Target, a bacterial TIR domain-containing protein: MLIFLSWSGHKSKAVAEALKTWLTQVIQAVEPWISSDIDKGSRWNQEVSAKLEESKFGIICLTRNNLDSKWILFEAGALSKTKNTKVCTLLLDITPSEVEQPLSEFQHTTIGKKDMLKLMHTINKSIISAGKRGLPDKVLDSTFETFWPPASFRENTR

Starting design, a 64-residue minibinder: SSFRYDATRRYDDDGNVVYARLVVTFGDRRMRFEFELDPDDPFSPETAEIVFDFFYFQARRALA

Predicted structure:
């Protein structure tokens, strides 16, 4: 199942790239797609347009600096108009109350372990609804736990 | 061979991450991840830690 990862700016790009590999490790049936810097620096090309139309799931990576991005809003709008397509936001150092319409109407996810597990279950439901082979809930929980990165090397003064 | 890493961060006056680099090494193989952020939109320390964990374990799986 094709998943559109929407980003604008350095912070959201970094997170989108980190998620691309990890999403497929947790749920092998997903195919995450990220537009290149060239695609973002010009008018939409045929590839971006095709991916927006083909995607059954969108993850909108939001930061304080991209909340009103024309590209983010346009991609979210295009995804939300596609039949049977789910769109979720990933909030990066912002709260749901900071998100204005029209993006405030989507399901919001933080990058923490609990919210990311909830997002994986939402994605898995969309795979099953699209008629594809998803994971049983227990298998998804187990696979998520296996691939959720431990905090083994962090420098932390807390 | 064992995994080694080198993590470099720069912080703003509020303790948020404005630059980060991670190099993961296994034997003679390595992967590098580097981010320069806008000064008005840094990573919080909590978000930066999670992002580094993702890249570190991605690199370990790729290099092993």
């Amino acid at each position: 199942m094709l998943i559109f990862l929407s980003w604008s700016g350095h912070k959201s790009k970094a997170v989108a790239e980190a998620l691309k590999t990890w999403l497929t490790q947790v749920i092998q049936a997903v195919e995450p797609w990220i537009s290149s810097d060239i695609d973002k620096g010009s008018r939409w090309n045929q590839e971006v347009s095709a991916k927006l139309e083909e995607s059954k799931f969108g993850i909108i990576c939001l930061t304080r600096n991209n909340l009103d991005s024309k590209w983010i809003l346009f991609e979210a709008g295009a995804l939300s108009k596609t039949k049977n397509t789910k769109v979720c936001t990933l909030l990066l150092d912002i709260t749901p109350s900071e998100v204005e319409q029209p993006l405030s109407e989507f399901q919001h996810t933080t990058i923490g372990k609990k919210d990311m597990l909830k997002l994986m279950h939402t994605i898995n439901k969309s795979i099953i609804s699209a008629g594809k082979r998803g994971l049983p809930d227990k298998v998804l929980d187990s696979t998520f736990e296996t691939f959720w990165p431990p905090a083994s090397f962090r420098e932390n003064t807390r | 061979s064992s995994f080694r890493y080198d993590a470099t961060r720069r912080y703003d006056d509020d303790g948020n991450v404005v630059y980060a680099r991670l190099v993961v090494t296994f034997g003679d193989r390595r992967m590098r991840f580097e981010f320069e952020l806008d000064p008005d939109d840094p990573f919080s320390p909590e978000t930066a830690e999670i992002v580094f964990d993702f890249f570190y374990f991605q690199a370990r799986r790729a290099l092993a």

The site on the target includes a helical stretch from His10 to Gln25, loops bearing Thr63, Asn65, Asp93 and Ile111, and the C-terminal segment from Thr146 to Arg158. The binder meets it with strands, a loop around residues 40–44 and a helix. All structures and effects described here come from computation, and none has been measured. Each trial mutates the best binder so far, called the template, and is compared with it.

In trial 1, owing to Leu22→Met and Leu37→Ala, the complex is predicted to weaken. Leu37, on the third strand, rests against target His10 and Lys11, which the short alanine no longer reaches. On the second strand, Met22 gives up a marginal contact with target Phe153. Lost nonpolar contact at position 37 is the likelier cause. The template is unchanged.

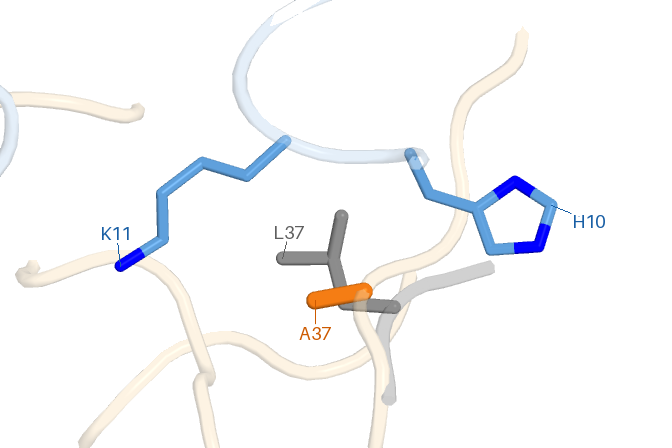
Leu37→Ala beside target His10 and Lys11, with the old side chain gray, the new one orange and target residues blue. Each close-up shows one of several predicted models, with close polar atoms joined by dashes; only those that persist from model to model count as bonds in the text.

Trial 2 applies Asp41→Tyr, Glu49→Lys and Ile50→Thr, which strongly disfavor predicted binding. The variant cannot be placed reliably, so only the old contacts are informative. Loop residue Asp41 forms a salt bridge with target Lys11, hydrogen-bonds to Thr63 and touches Asn65. In the helix, Glu49 pairs with target Arg154 and Ile50 lies against target Ile111. Losing the acids and shrinking the hydrophobe could each contribute.

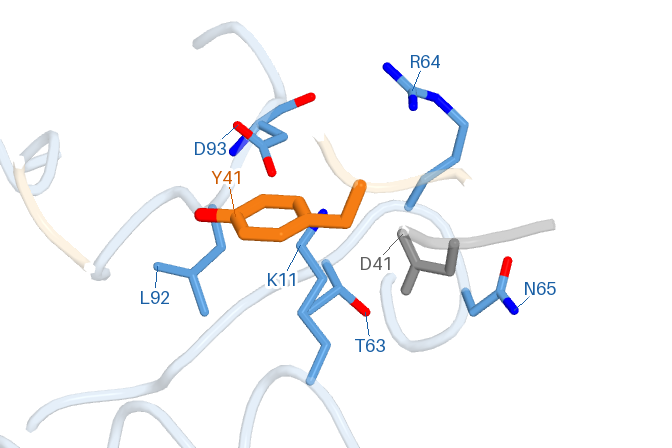
Asp41→Tyr, overlaid on the template's pose, near target Lys11, Thr63 and Asn65.

Should Arg9→Trp, Asp38→Ser and Glu46→Met be made (trial 3), recognition of the target is expected to deteriorate sharply. Positions 9 (first strand) and 46 (helix) have no stable target contact before or after, and Asp38 only grazes target His10. The contacts do not explain this result.

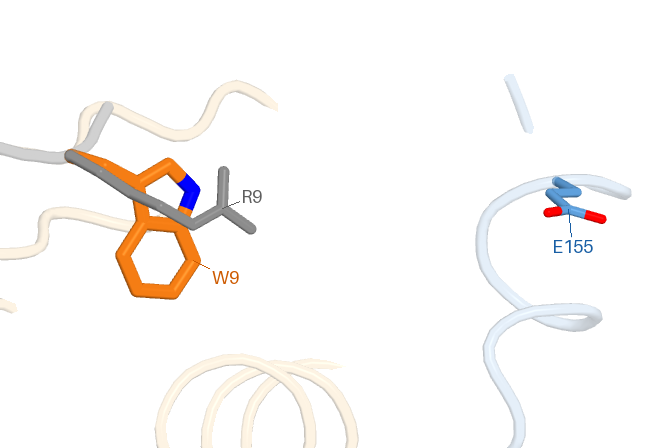
Arg9→Trp with target Glu155.

With Ala7→Leu and Asp53→Gly in trial 4, the modelled complex strengthens. Leu7, on the first strand, makes no lasting target contact at this stage. In the helix, Asp53 lies against target Pro149 and Ala151, whereas glycine only brushes Pro149 and Phe153. Removing a carboxylate from this nonpolar surface may let the helix settle better, though neither mutation is tested alone. Binder Thr47 and Phe54 now reach target Ile111 and Leu19, respectively, and binder Tyr5 hydrogen-bonds to the target's Asn156 backbone. This variant becomes the template.

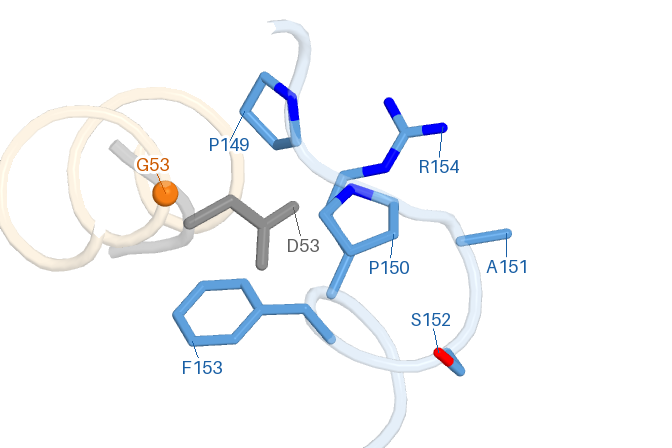
Asp53→Gly alongside target residues Pro149 to Arg154.

Applied to this template in trial 5, Pro42→Lys and Tyr56→Leu are predicted to disfavor binding strongly. Lys42 keeps the loop's backbone hydrogen bond to target Lys11, and Leu56, in the helix, still meets target Phe153. The losses lie elsewhere, between binder Tyr5, Phe55 and Arg61 and target Asn156, Ala18 and Thr24, respectively. Proline may hold the loop in a useful shape, but its role is not isolated.

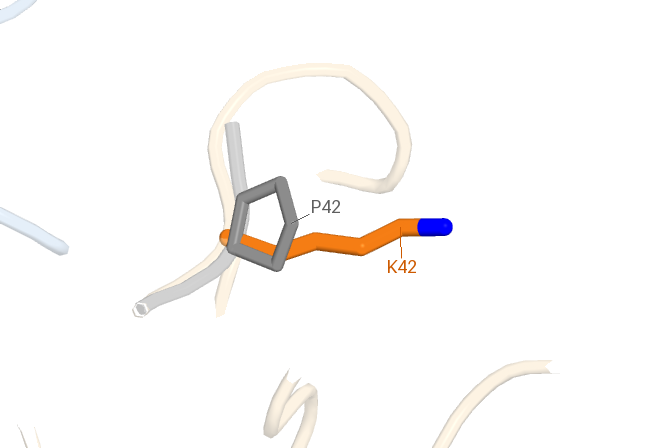
Pro42→Lys, with no target residue near enough to be drawn.

Should Ser44→Thr and Tyr56→Phe be made (trial 6), predicted recognition continues essentially unaltered. Threonine preserves the loop's backbone and side-chain hydrogen bonds to target Asp93, and phenylalanine still rests on target Phe153. The hydroxyl of Tyr56 thus appears dispensable. The template is retained.

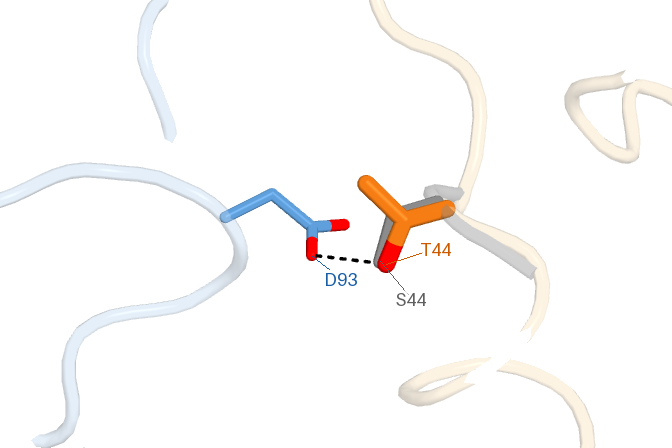
Ser44→Thr beside target Asp93.

In trial 7, owing to Leu7→His and Asp40→Tyr, the computed complex weakens. His7 gains contact with target Asn156 and Thr157, but binder Tyr5 loses its hydrogen bond to the Asn156 backbone. In the loop, the bulky Tyr40 only skims target Asn65, to which Asp40 hydrogen-bonds. The new contacts apparently do not repay the lost polar ones.

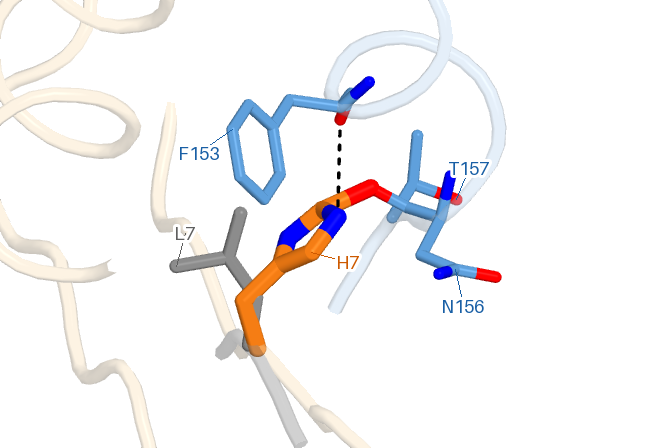
Leu7→His near target Phe153, Asn156 and Thr157.

Trial 8 introduces Asp41→Trp and Glu49→Tyr, which are computed to be highly unfavorable to binding. No dependable binding geometry emerges. In this template Glu49 has only a faint contact with target Phe153, so suspicion falls on position 41, where a large neutral ring cannot replace the salt bridge to target Lys11.

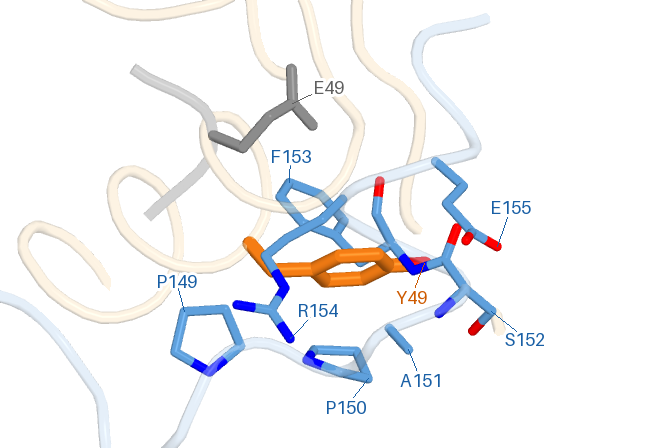
Glu49→Tyr, overlaid on the template's pose, near target residues Pro149 to Glu155.

Should Arg9→Val, Phe54→Met and Gln58→Thr be made (trial 9), recognition is expected to improve. In the helix, Met54 keeps the contacts of phenylalanine with target Ala18, Leu19 and Trp22 while giving up Trp148 and Pro149. Thr58, like glutamine, lies against target Thr21, and Val9 remains off the interface. Binder Phe55 gains target Glu17, while binder Phe57 loses target Gln25 and Trp148. Flexible methionine may fit this hydrophobic patch better than a rigid ring, but the credit cannot be divided. All three mutations enter the template.

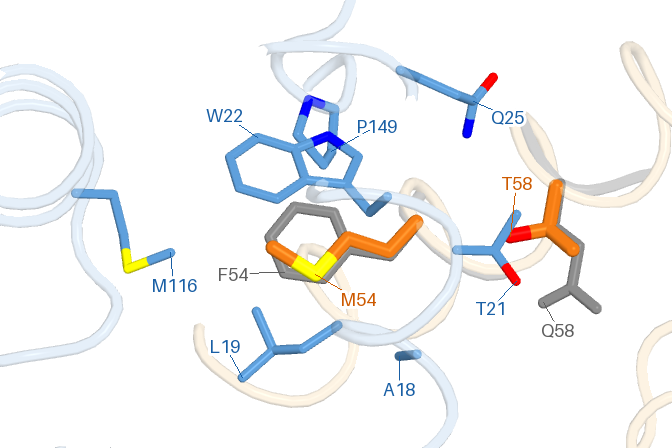
Phe54→Met and Gln58→Thr facing target Ala18, Leu19, Thr21 and Trp22.

With Thr58→Leu and Arg61→Tyr in trial 10, the complex is predicted to weaken. Leu58 still meets target Thr21, but near the end of the helix Tyr61 scarcely reaches target Gln25, against which arginine rests. These larger hydrophobic groups may be poorly matched to a polar part of the site.

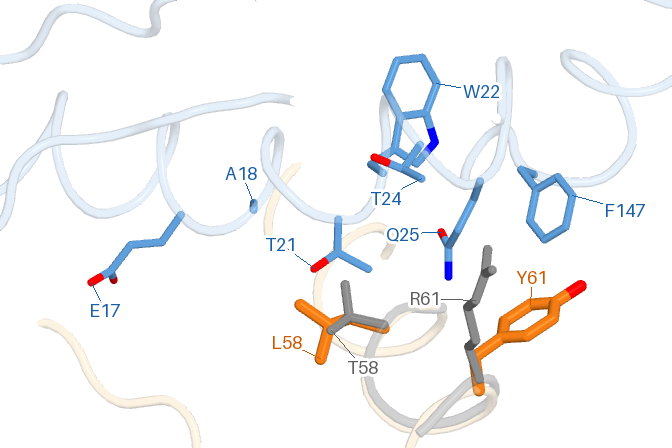
Thr58→Leu and Arg61→Tyr near target Thr21 and Gln25.

Applied in trial 11, Leu37→Met, Ser44→Met and Arg61→Lys markedly disfavor modelled binding. Lys61 keeps target Gln25, but Met37 loses target His10, and Met44 touches target Asp93 without either hydrogen bond. Binder Asp40 releases target Asn65, while binder Asp41 trades target Thr63 for Asn65 and comes close to the like-charged Asp93. Disruption of the loop's polar network is a plausible cause.

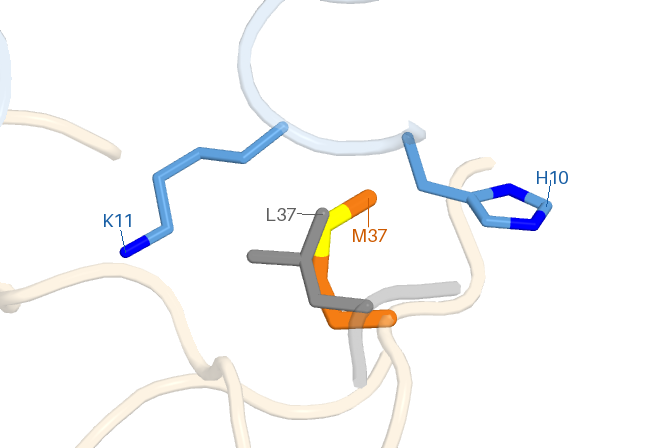
Leu37→Met beside target His10 and Lys11.

Should Arg4→Ser and Asp6→Thr be made (trial 12), recognition is predicted to remain much the same. Both lie on the first strand. Ser4 drops a marginal contact with target Arg158, and Thr6 exchanges a salt bridge to that residue for a light touch on target Asn156. An ion pair with the chain terminus, probably mobile and solvated, seems to contribute little. The template stands.

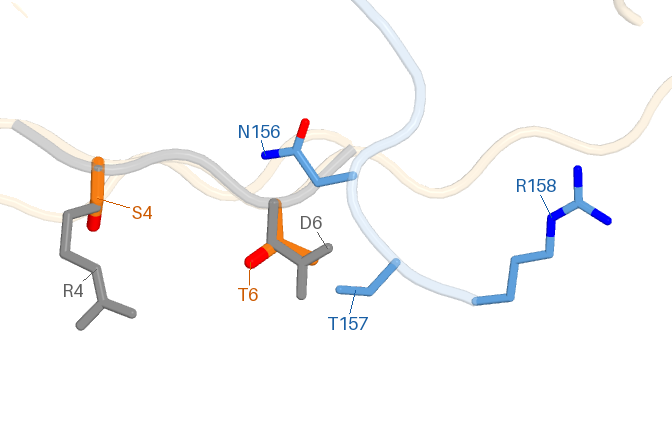
Arg4→Ser and Asp6→Thr near target Asn156, Thr157 and Arg158.

In trial 13, owing to Phe35→Tyr, Asp38→Asn and Phe43→Tyr, the modelled complex weakens. Tyr35, on the third strand, adds a hydrogen bond to target Glu17. Tyr43, in the loop, adds one to the target's Lys11 backbone but loses Ala14. Asn38 stays peripheral, and binder Asp40 loses its bond to target Asn65. The new hydrogen bonds may not offset that loss and the cost of desolvating the hydroxyls.

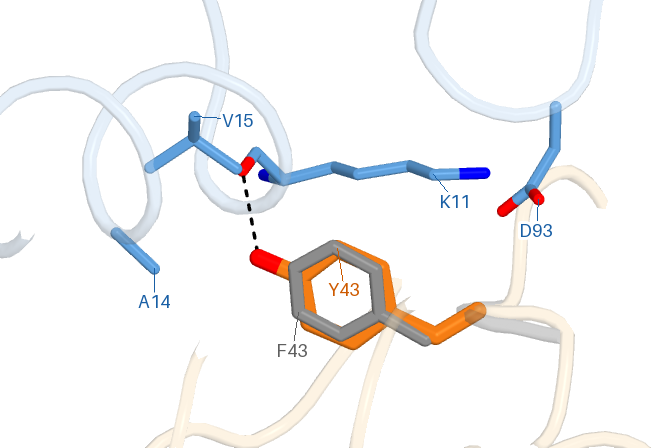
Phe43→Tyr near target Lys11, Ala14 and Val15.

Trial 14 applies Leu7→Ile, Val9→His and Phe55→Leu, which disfavor predicted binding. Ile7 touches target Phe153, as Leu7 does in the current template, and His9 has no stable partner. In the helix, Leu55 keeps target Ala18 but loses Glu17. These small contact changes do not clearly account for the outcome.

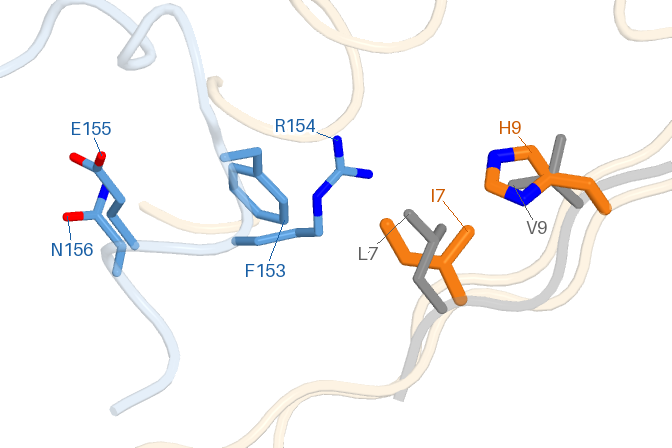
Leu7→Ile and Val9→His near target residues Phe153 to Asn156.

Should Phe43→Leu and Phe57→Met be made (trial 15), computed recognition continues about as before. Leu43 keeps target Lys11 but loses Ala14 and Val15, while Met57, in the helix, keeps target Phe147 and adds Pro150. Either neither ring is essential or the changes offset each other. Neither mutation is carried forward.

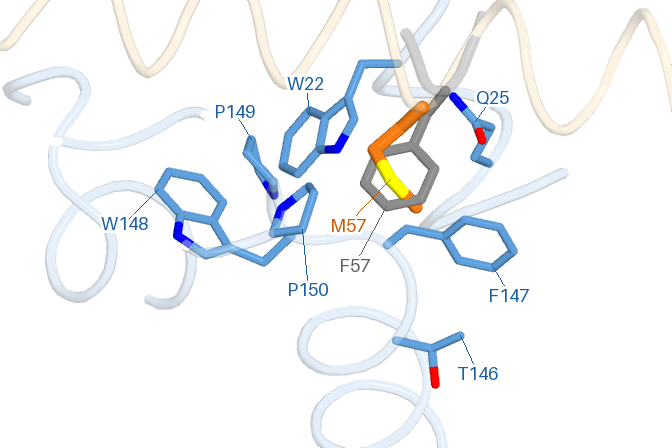
Phe57→Met near target Phe147, Pro149 and Pro150.

With Arg4→Glu, Phe57→Leu and Arg61→Glu in trial 16, the complex is expected to hold much as it does in the template. Glu4 has no stable target contact. Leu57 retains target Phe147 and forms a backbone hydrogen bond with target Gln25, to which Glu61 also bonds. A neutral amide can partner either charge, which may explain why the reversal at 61 is tolerated. The template is kept.

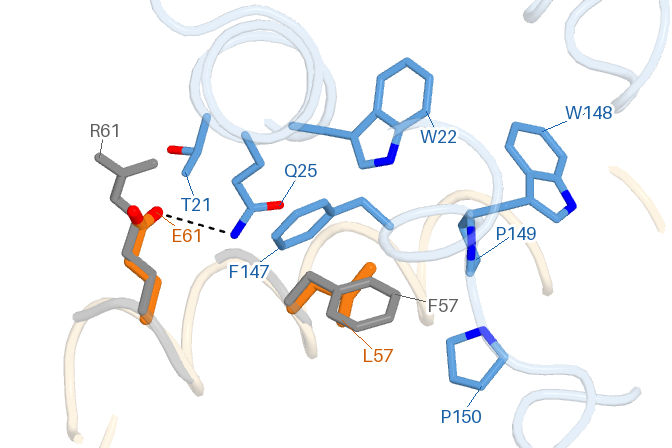
Phe57→Leu and Arg61→Glu near target Gln25 and Phe147.

Applied in trial 17, Asp41→Arg, Phe55→Ile and Arg61→Lys severely disfavor predicted binding. The variant has no reliable placement on the target. Arginine would put a positive charge beside target Lys11, where aspartate forms a salt bridge. Repulsion is a reasonable inference, although the changes facing target Ala18 and Gln25 may add to it.

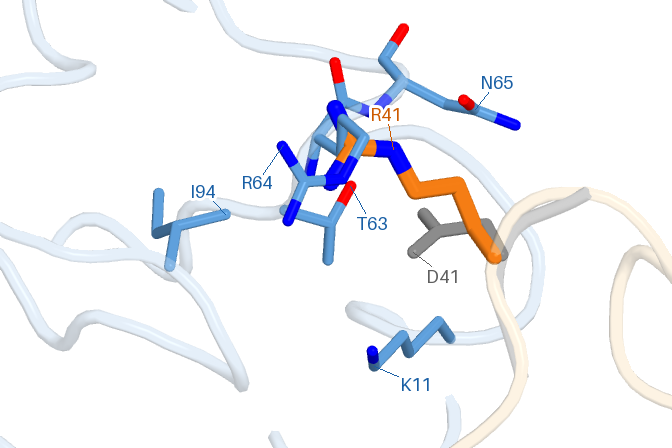
Asp41→Arg, overlaid on the template's pose, near target Lys11, Thr63 and Arg64.

Should Arg4→Glu and Val51→Tyr be made (trial 18), modelled recognition deteriorates greatly. Glu4, again away from the target, is tolerated in trial 16, which points to position 51 in the helix. Valine only brushes target Val15 and Ala18, whereas tyrosine presses on both and on Ala14. Binder Met54 loses target Ala18 and binder Phe55 loses target Glu17, suggesting that the ring wedges the helices apart.

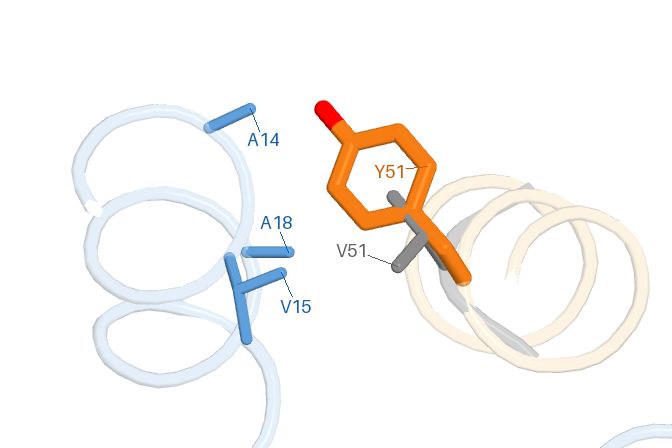
Val51→Tyr against target Ala14, Val15 and Ala18.

In trial 19, with Ser44→Arg and Tyr56→Val, predicted binding stays about level. Arg44 lacks the side-chain hydrogen bond to target Asp93 but keeps the backbone one, and Val56 touches target Phe153 and Asn156. Binder Phe33 gains target Ala14 and Ala18, perhaps compensating as binder Phe52 and Phe55 lose their contacts. The template is not replaced.

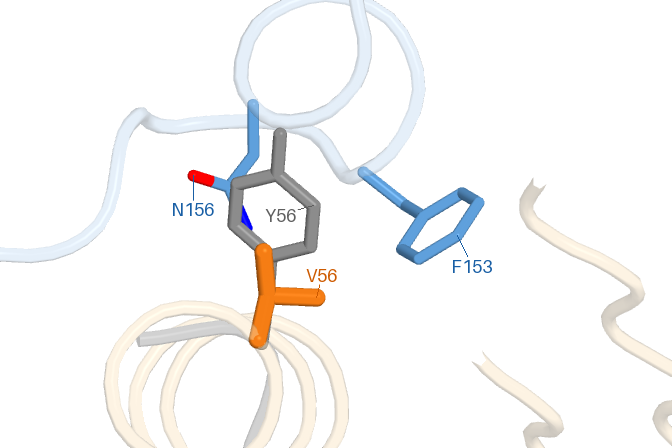
Tyr56→Val near target Phe153 and Asn156.

The best design overall is that of trial 9, carrying Ala7→Leu, Arg9→Val, Asp53→Gly, Phe54→Met and Gln58→Thr. It is predicted to bind far better than the starting design, with a confidently modelled interface.

Final design: SSFRYDLTVRYDDDGNVVYARLVVTFGDRRMRFEFELDPDDPFSPETAEIVFGMFYFTARRALA

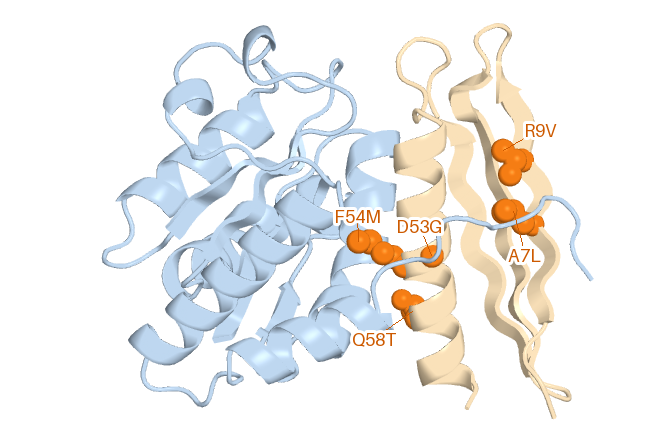
The final complex, with the target pale blue, the binder pale orange and side chains that differ from the start as orange spheres.

The predictions favor a binder that combines a polar loop with a closely fitted, largely nonpolar helix, although grouped mutations make most single assignments tentative. In the loop, they favor Asp41 against target Lys11 and Thr63, Asp40 bonded to target Asn65, and proline at 42. Position 44 accepts serine, threonine or arginine, all of which keep the backbone hydrogen bond to target Asp93. Beside the loop, Leu37 covers target His10 and Lys11, and Phe35 and Phe43 lie against target Ala14.

In the helix, the favored set is Ile50 against target Ile111 and Trp148, compact Val51, Gly53 near the target's prolines, Met54 against target Ala18, Leu19 and Trp22, Phe55 over Ala18, and Thr58 against Thr21. Binder Tyr5, Leu7, Phe52 and Tyr56 surround target Phe153. Position 56 also tolerates phenylalanine or valine, position 57 accepts several hydrophobic side chains against target Phe147, and the charges at 4 and 6 appear dispensable.

The predictions weigh most against aromatic or positive residues at 41, a bulky ring at 51, and changes that break the loop's bonds to target Asn65 or detach its backbone from Asp93. Added contacts or hydrogen bonds are not enough to improve predicted binding when they displace those already in place.